# Engineering a nanobody against a DUF6869 domain-containing protein

A tryptophan ends the chain of this DUF6869 domain-containing protein from Pseudomonadota. It lies in a binding site built from loops and helices, where aromatic and acidic side chains face a 116-residue nanobody. All structures and binding effects here are computed, not measured.

Target: MDKSAQEVASAWIEKWSQPNPAIGVDKFDLDFDIPRENPTLCLEAILEILKTIPADTMNHHFQVLAAGPLEDLLVEHGETYVGRIEELVRQRPDFRLLLNGVWGSGINPNVVKQLSKYWGNKW

Starting nanobody: QVQLVESGGGLVQPRGSLRLSCAASGFTSRIIAMSWYRQAPGKEREMVSTIWIRTGSTNYSDSVKGRFTISRDNAKNTVYLHMNSLKPEDTAVYYCNATGSRRVPWGQGTQVTVSS

Predicted complex (target, then binder):
């Protein structure tokens, strides 16, 4: 049985609401396995999380979402997903702000180049 | 590649003080938070303290609140754990780790021994 994006998002938000988030408690989670093994679910979960958390660079959930799941998605599957990411950043100011929290030098150079005009205000 | 190097451990008398250092290098991605963990023989590794880099916000486990202080220096990429009022129960190997986009391997840690 596959987890839904809503279930993944809810579990992730709860994890990062703890003062000491559990590391490695769920083997198939958004912080490691999902961005690598199910990029579609990863992106869908990111979008669900954005419905709930503030789009605010001082919010801890927002910071982790950028530097964790979104960066992992771009590192592992950026070439496949760059077109979808570009569309989202054009349409959604919250997603564009989120992208600017990604500093990943491990991202494929062609992906970086394609997104570069949206990446001018890194926080 | 990514390296976290712990230092500053040693043997200390009860109610003594130590300062541990965590030097981070080789990161190709953003560091969101830095944390100290400890592991005593026969026990699971436990979180001691965390500092969130952007906000400066800190938290501590109940066992160390009021005795330990986590801080970050002006040079960035180095985090400290100031340990005061040390107890024999604080004896452990201390590790740092980082929250960011990539899983960070544990370092060798630094041994803190509080004599009884």
């Amino acid at each position: 049985m596959d987890k839904s994006a809503q279930e993944v998002a809810s579990a992730w938000i709860e994890k990062w609401s703890q003062p000491n988030p559990a590391i490695g408690v769920d083997k198939f989670d958004l912080d490691f396995d999902i961005p690598r093994e199910n990029p579609t679910l990863c992106l869908e979960a990111i979008l669900e999380i954005l419905k709930t958390i503030p789009a605010d660079t001082m919010n801890h959930h927002f910071q982790v979402l950028a530097a964790g799941p979104l960066e992992d998605l771009l590192v592992e599957h950026g070439e496949t997903y760059v077109g979808r990411i570009e569309e989202l950043v054009r349409q959604r100011p919250d997603f564009r702000l989120l992208l600017n929290g990604v500093w990943g030098s491990g991202i494929n150079p062609n992906v970086v180049k394609q997104l570069s005009k949206y990446w001018g205000n890194k926080w | 590649q990514v390296q976290l190097v712990e230092s500053g451990g040693g043997l200390v008398q009860p109610r003594g003080s130590l300062r541990l250092s965590c030097a981070a290098s080789g990161f190709t991605s953003r560091i969101i938070a830095m944390s100290w963990y400890r592991q005593a023989p026969g026990k699971e590794r436990e979180m001691v303290s965390t500092i969130w880099i952007r906000t400066g916000s800190t938290n501590y486990s109940d066992s160390v609140k009021g005795r330990f202080t986590i801080s970050r220096d002006n040079a960035k990429n180095t985090v400290y754990l100031h340990m005061n009022s040390l107890k024999p129960e604080d004896t452990a190997v201390y590790y740092c780790n980082a929250t960011g986009s990539r899983r960070v391997p544990w370092g060798q840690g630094t041994q803190v021994t509080v004599s009884s």

Numbering is sequential along each chain, with no antibody scheme. Initially, the nanobody's R30 in CDR1 and R54 in CDR2 both reach the target's terminal W123, while CDR3 approaches target E71 and D72. Every replacement is in the nanobody.

## R30Y/T55Q/G100T

As a variant of the starting design, R30Y/T55Q/G100T is a much weaker predicted binder. Originally, R30 lies against target A67, W103 and W123 and hydrogen-bonds to the target backbone, T55 bonds to target H60, and G100 grazes the surface. The larger side chains may not fit, but without a reliable pose the cause is unresolved.

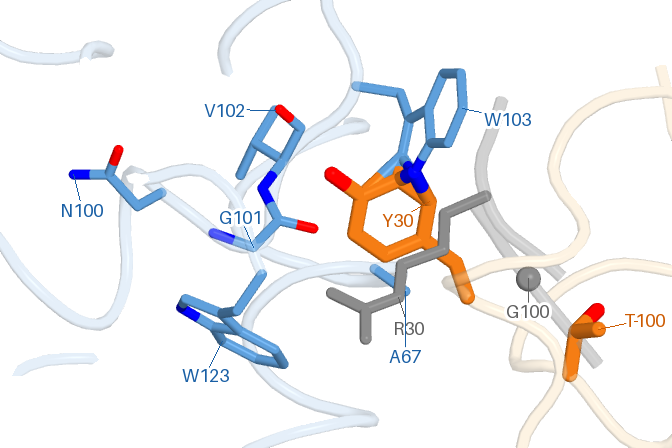
R30Y and G100T near target A67, G101, W103 and W123, with old side chains gray, new ones orange and target residues blue. Here and below, any dashes link polar atoms that lie close in one sampled model; only those that persist from model to model count as bonds in the text.

## I32M/R103F

The I32M/R103F variant is predicted to reduce affinity greatly. In the starting design, I32 in CDR1 rests against target Q63 and A67, and R103 in CDR3 against target F32. Although both replacements offer hydrophobic surface, the complex cannot be modelled with confidence.

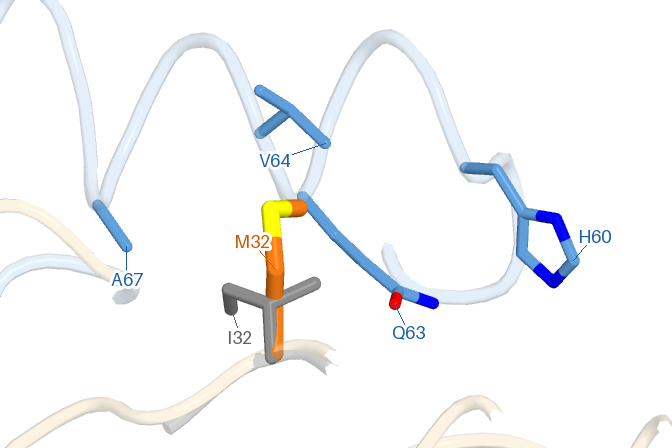
I32M, superimposed on the earlier pose, near target H60, Q63, V64 and A67.

## S29R/S101T

Carrying S29R/S101T, the nanobody is improved in predicted binding. Where S29 hardly reaches target E71, R29 forms salt bridges with E71 and D72 and a hydrogen bond to the target's A67 backbone. T101 gives up the serine's bonds to those same A67 and E71 residues. The new charge pairing plausibly outweighs that loss, though neither replacement is tested alone. Both are carried forward.

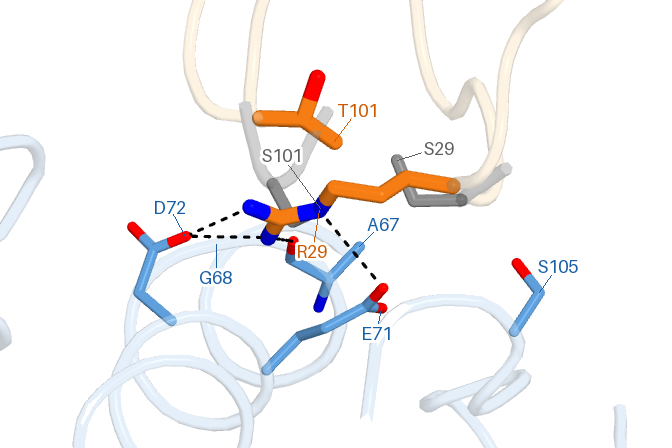
S29R and S101T near target A67, E71 and D72.

## R29K/R30D/I32T

As a variant of the best design so far, R29K/R30D/I32T is a far weaker predicted binder, with no dependable pose. Lysine keeps the charge at 29, but aspartate lacks R30's reach toward the target tryptophans, and threonine offers target A67 less nonpolar surface than I32. Any of the three could contribute.

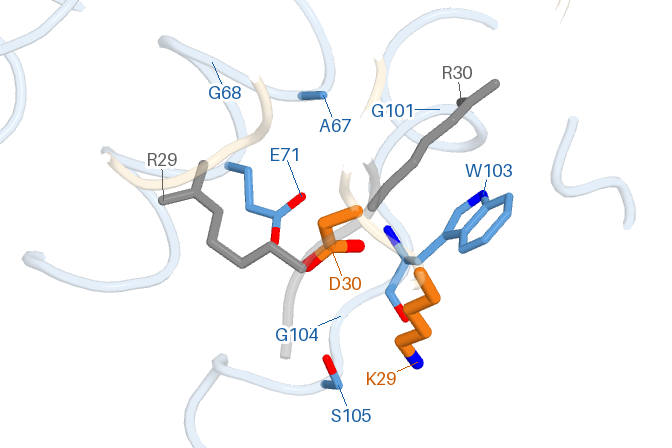
R29K and R30D, superimposed on the earlier pose, near target A67, E71, G101 and W103.

## S57L/R102N

For the modelled complex, S57L/R102N is a strongly affinity-reducing change. S57 in CDR2 only brushes target H60, whereas R102 pairs with target D72 and E76, despite nearby target R36. Neutral asparagine cannot form those salt bridges, a possible cause, although the variant's placement is uncertain.

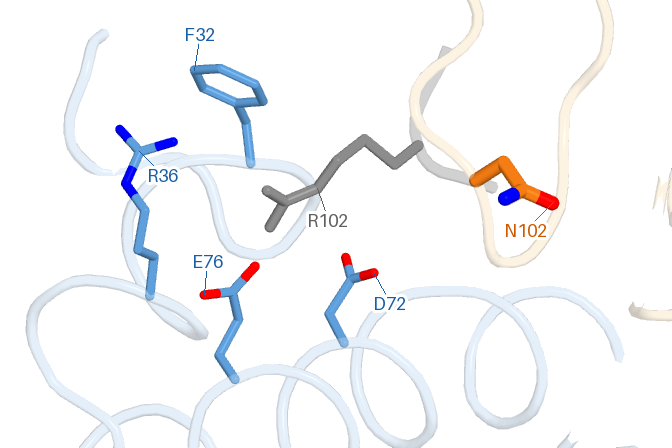
R102N, superimposed on the earlier pose, near target F32, R36, D72 and E76.

## R54N/N59V

With R54N/N59V, the nanobody is severely impaired in predicted binding. R54 lies along target T57, M58, Q63 and W123, hydrogen-bonding to T57 and the W123 backbone. The shorter asparagine scarcely reaches Q63 and W123. Since V59 preserves the contact with target P19, losing the arginine is the likelier explanation.

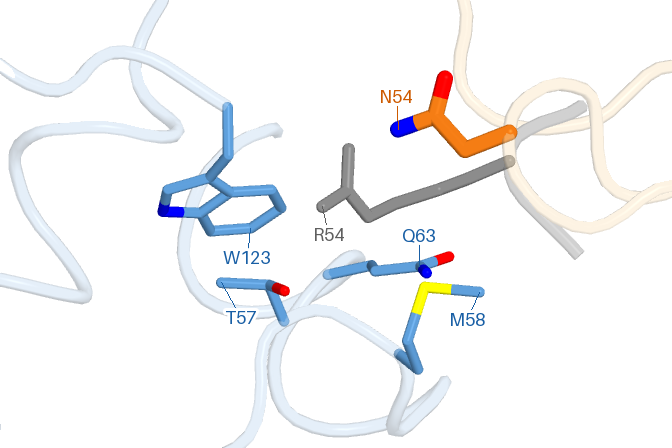
R54N near target T57, M58, Q63 and W123.

## I32L/G100P

The I32L/G100P variant is a stronger predicted binder than the best design so far. Leucine adds target V64 to the contacts with Q63 and A67, and proline settles against target A67, which glycine only skims. T101 also gains target I23. Closer nonpolar packing may compensate for two lost links, R29 to the target's A67 backbone and R102 to target E76. Both replacements are kept.

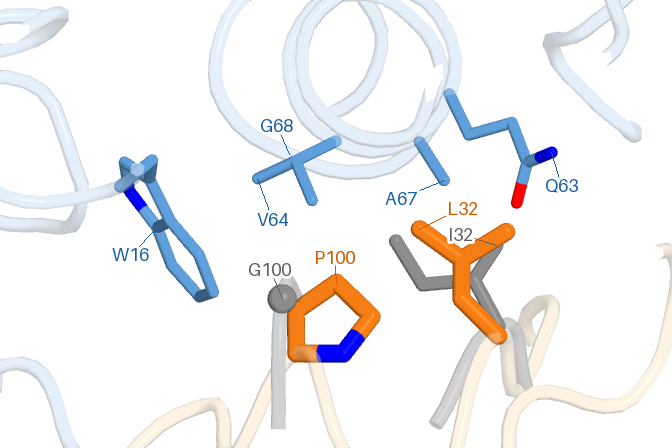
I32L and G100P near target W16, Q63, V64, A67 and G68.

## R30K/R103E

R30K/R103E is computed to reduce affinity. K30 retains target W103 and the G101 backbone bond, but loses A67 and W123. At 103, arginine's contacts with target G24, F32 and D33 give way to a single glutamate salt bridge with target R36. Both positions thus engage less of the target, which may explain the decline.

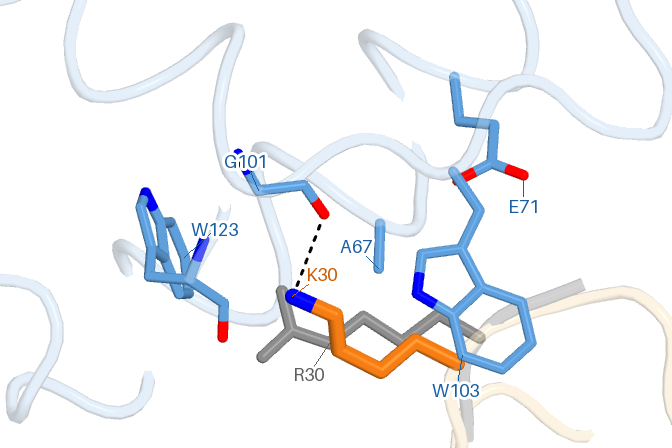
R30K near target A67, G101, W103 and W123.

## W52R/T101S

Carrying W52R/T101S, the nanobody is greatly impaired in predicted binding, and no credible pose emerges. W52 in CDR2 covers target H60 and V64, a patch probably better suited to a broad ring than to a flexible cation. Serine also removes a methyl group from T101, which contacts target I23.

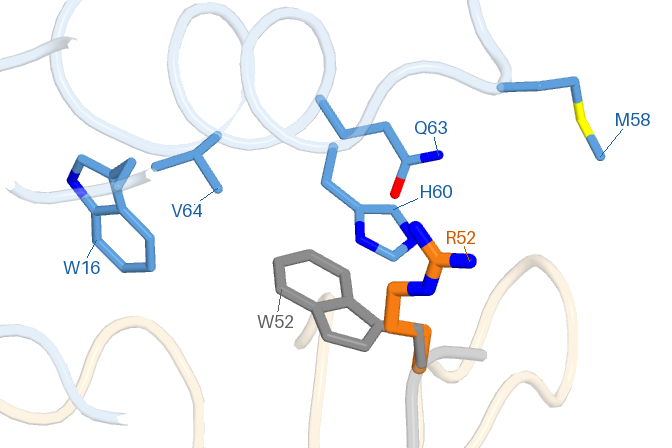
W52R, superimposed on the earlier pose, near target W16, H60 and V64.

## R30K/T55S/V104S

Against the best design so far, R30K/T55S/V104S is a much weaker predicted binder. K30 again loses target A67 and W123. S55 keeps the hydrogen bond to target H60 but, lacking threonine's methyl group, no longer rests against target M58. Neither valine nor serine at 104 makes a lasting contact.

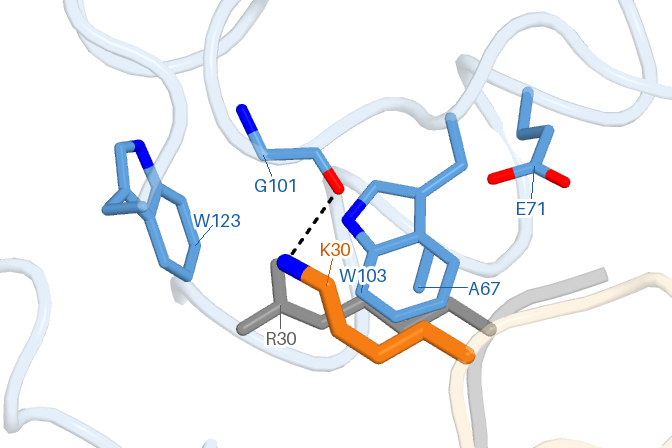
R30K near target A67, E71, G101, W103 and W123.

## R30K/V104S

The R30K/V104S variant also reduces predicted affinity, though less severely. K30 shows the same losses, and S104 remains unengaged. This variant differs from the previous one only in keeping T55, suggesting that the threonine's contact with target M58 is valuable.

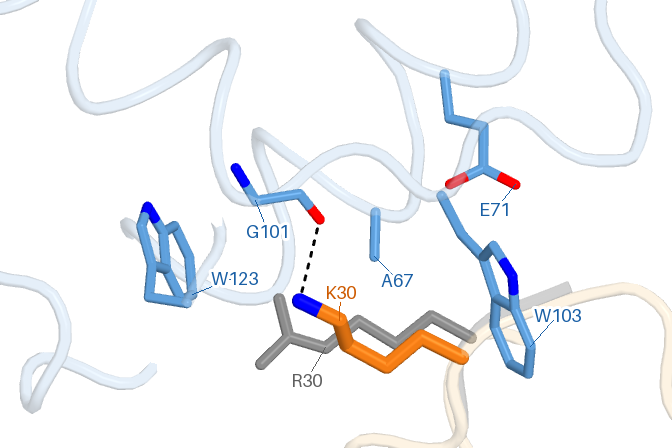
R30K beside target G101 and W103, with A67 and W123 also drawn.

## R30K/T55S

With R30K/T55S, predicted binding is heavily impaired relative to the best design so far. The contacts with target A67 and W123 at position 30, and with target M58 at 55, are again missing. The large decline therefore does not require V104S.

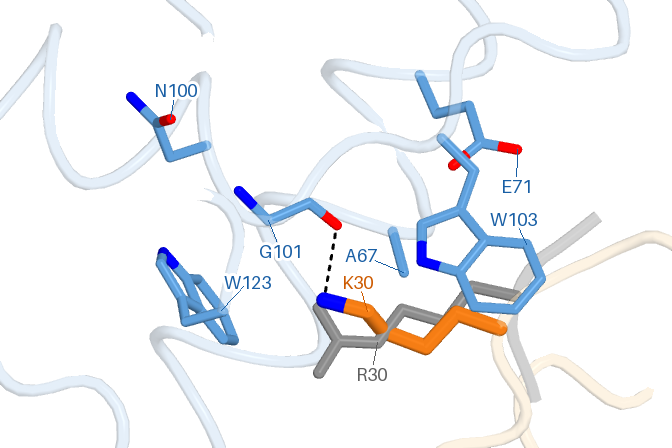
R30K near target A67, N100, G101, W103 and W123.

## R30K/T55S/R103E

As a variant of the best design so far, R30K/T55S/R103E is a weaker predicted binder. Adding R103E softens the preceding loss, yet E103 has no stable target partner. K30 now bonds to the backbones of both target G101 and W123, so the effect may be indirect. The cost of T55S evidently depends on context.

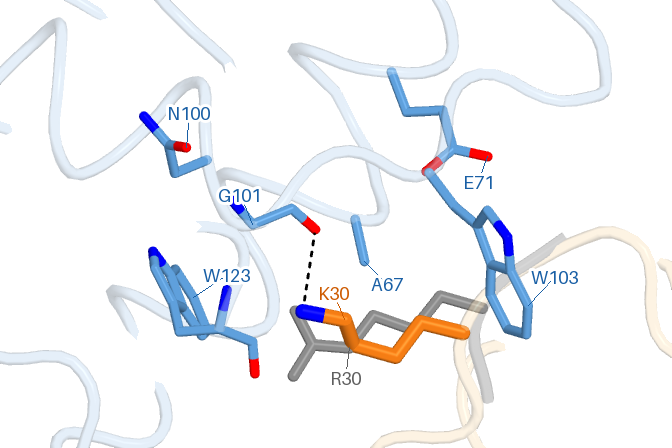
R30K with target G101, W103 and W123 among the surrounding residues.

## R54S/T101M

For the modelled complex, R54S/T101M is a sharply affinity-reducing change. Serine replaces R54's extensive network with one hydrogen bond to target Q63, and M101 loses the threonine's contact with target I23. Position 54 again appears to need reach, though both losses may count.

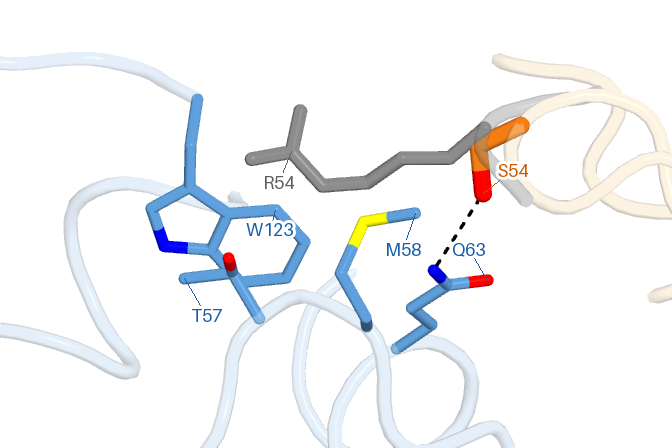
R54S near target T57, M58, Q63 and W123.

## R29P/R54N

Carrying R29P/R54N, the nanobody is drastically impaired in predicted binding. Proline cannot form R29's salt bridges with target E71 and D72, and asparagine is probably too short to link target T57 and W123. The pose is too uncertain to show new contacts.

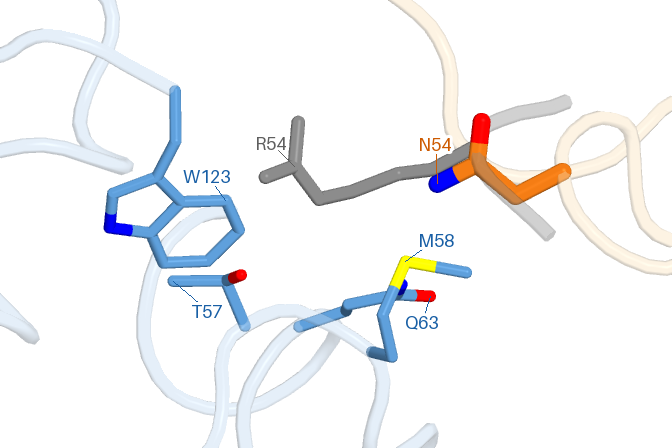
R54N with target T57, M58, Q63 and W123.

## R54P/T55S

The R54P/T55S variant is a far weaker predicted binder than the best design so far. Proline has no hydrogen-bond donor and only grazes target M58 and Q63, while S55 loses even the bond to target H60. These neighboring CDR2 positions appear to grip the target together.

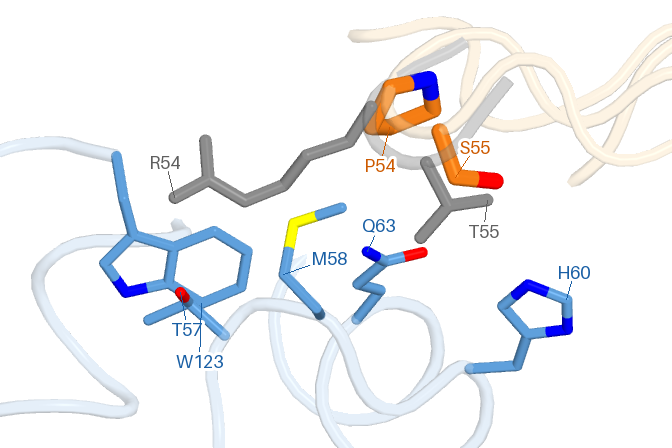
R54P and T55S near target T57, M58, H60, Q63 and W123.

## R30K/P100F/R103E

R30K/P100F/R103E is predicted to enhance affinity. It differs from the weaker R30K/R103E only by P100F, so the phenylalanine makes the difference in this background. Yet F100 gives up proline's contact with target A67 and only brushes target W16 and I23, while E103 hardly touches I23.

The benefit probably comes from a shift in pose. The nanobody's L32 and T101 gain target W16, and its F27 gains target W103. L32 leaves target Q63 and A67, and framework M47 leaves target N20, while K30 holds target A67, G101 and W103. All three replacements are kept.

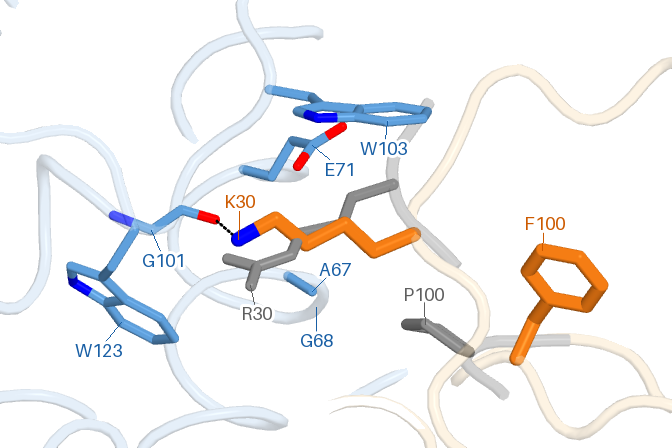
R30K and P100F near target A67, G68, E71, G101, W103 and W123.

## What the target wants from a binder

The best design overall carries S29R/R30K/I32L/G100F/S101T/R103E. It has a confidently modelled interface and is predicted to bind far better than the starting nanobody.

Final nanobody: QVQLVESGGGLVQPRGSLRLSCAASGFTRKILAMSWYRQAPGKEREMVSTIWIRTGSTNYSDSVKGRFTISRDNAKNTVYLHMNSLKPEDTAVYYCNATFTREVPWGQGTQVTVSS

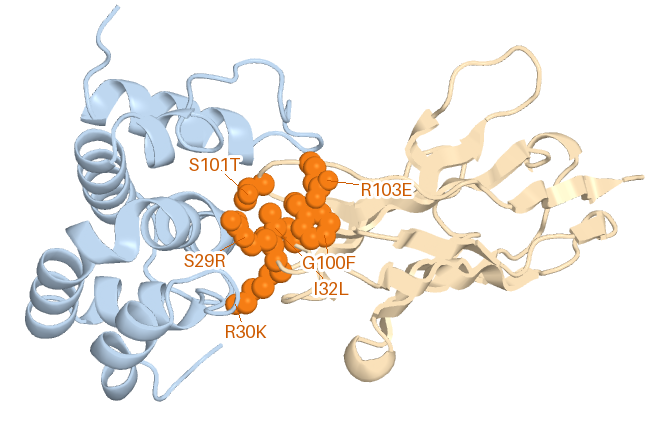
The final complex, with the target pale blue, the nanobody pale orange and side chains that differ from the start as orange spheres.

In CDR2, the predictions favor a long hydrogen-bond donor, R54, spanning target T57 to W123. Beside it, T55 supplies both a hydroxyl for target H60 and nonpolar surface for M58, while aromatic W52 covers target H60 and V64.

In CDR1, they favor arginine at 29 for the target's acidic E71 and D72, a long basic side chain at 30 for target W103 and the G101 backbone, and leucine at 32 for target W16 and V64. In CDR3, T99 and T101 also meet target W16, and phenylalanine at 100 seems to help by repositioning the nanobody.

The predictions disfavor shortening R54, removing the positive charge at 29, 30 or 102, and replacing W52 with arginine; trimming T55 to serine is also risky. These lessons come from combined replacements, and context matters: R30K/R103E accompanies a predicted gain only when F100 is present.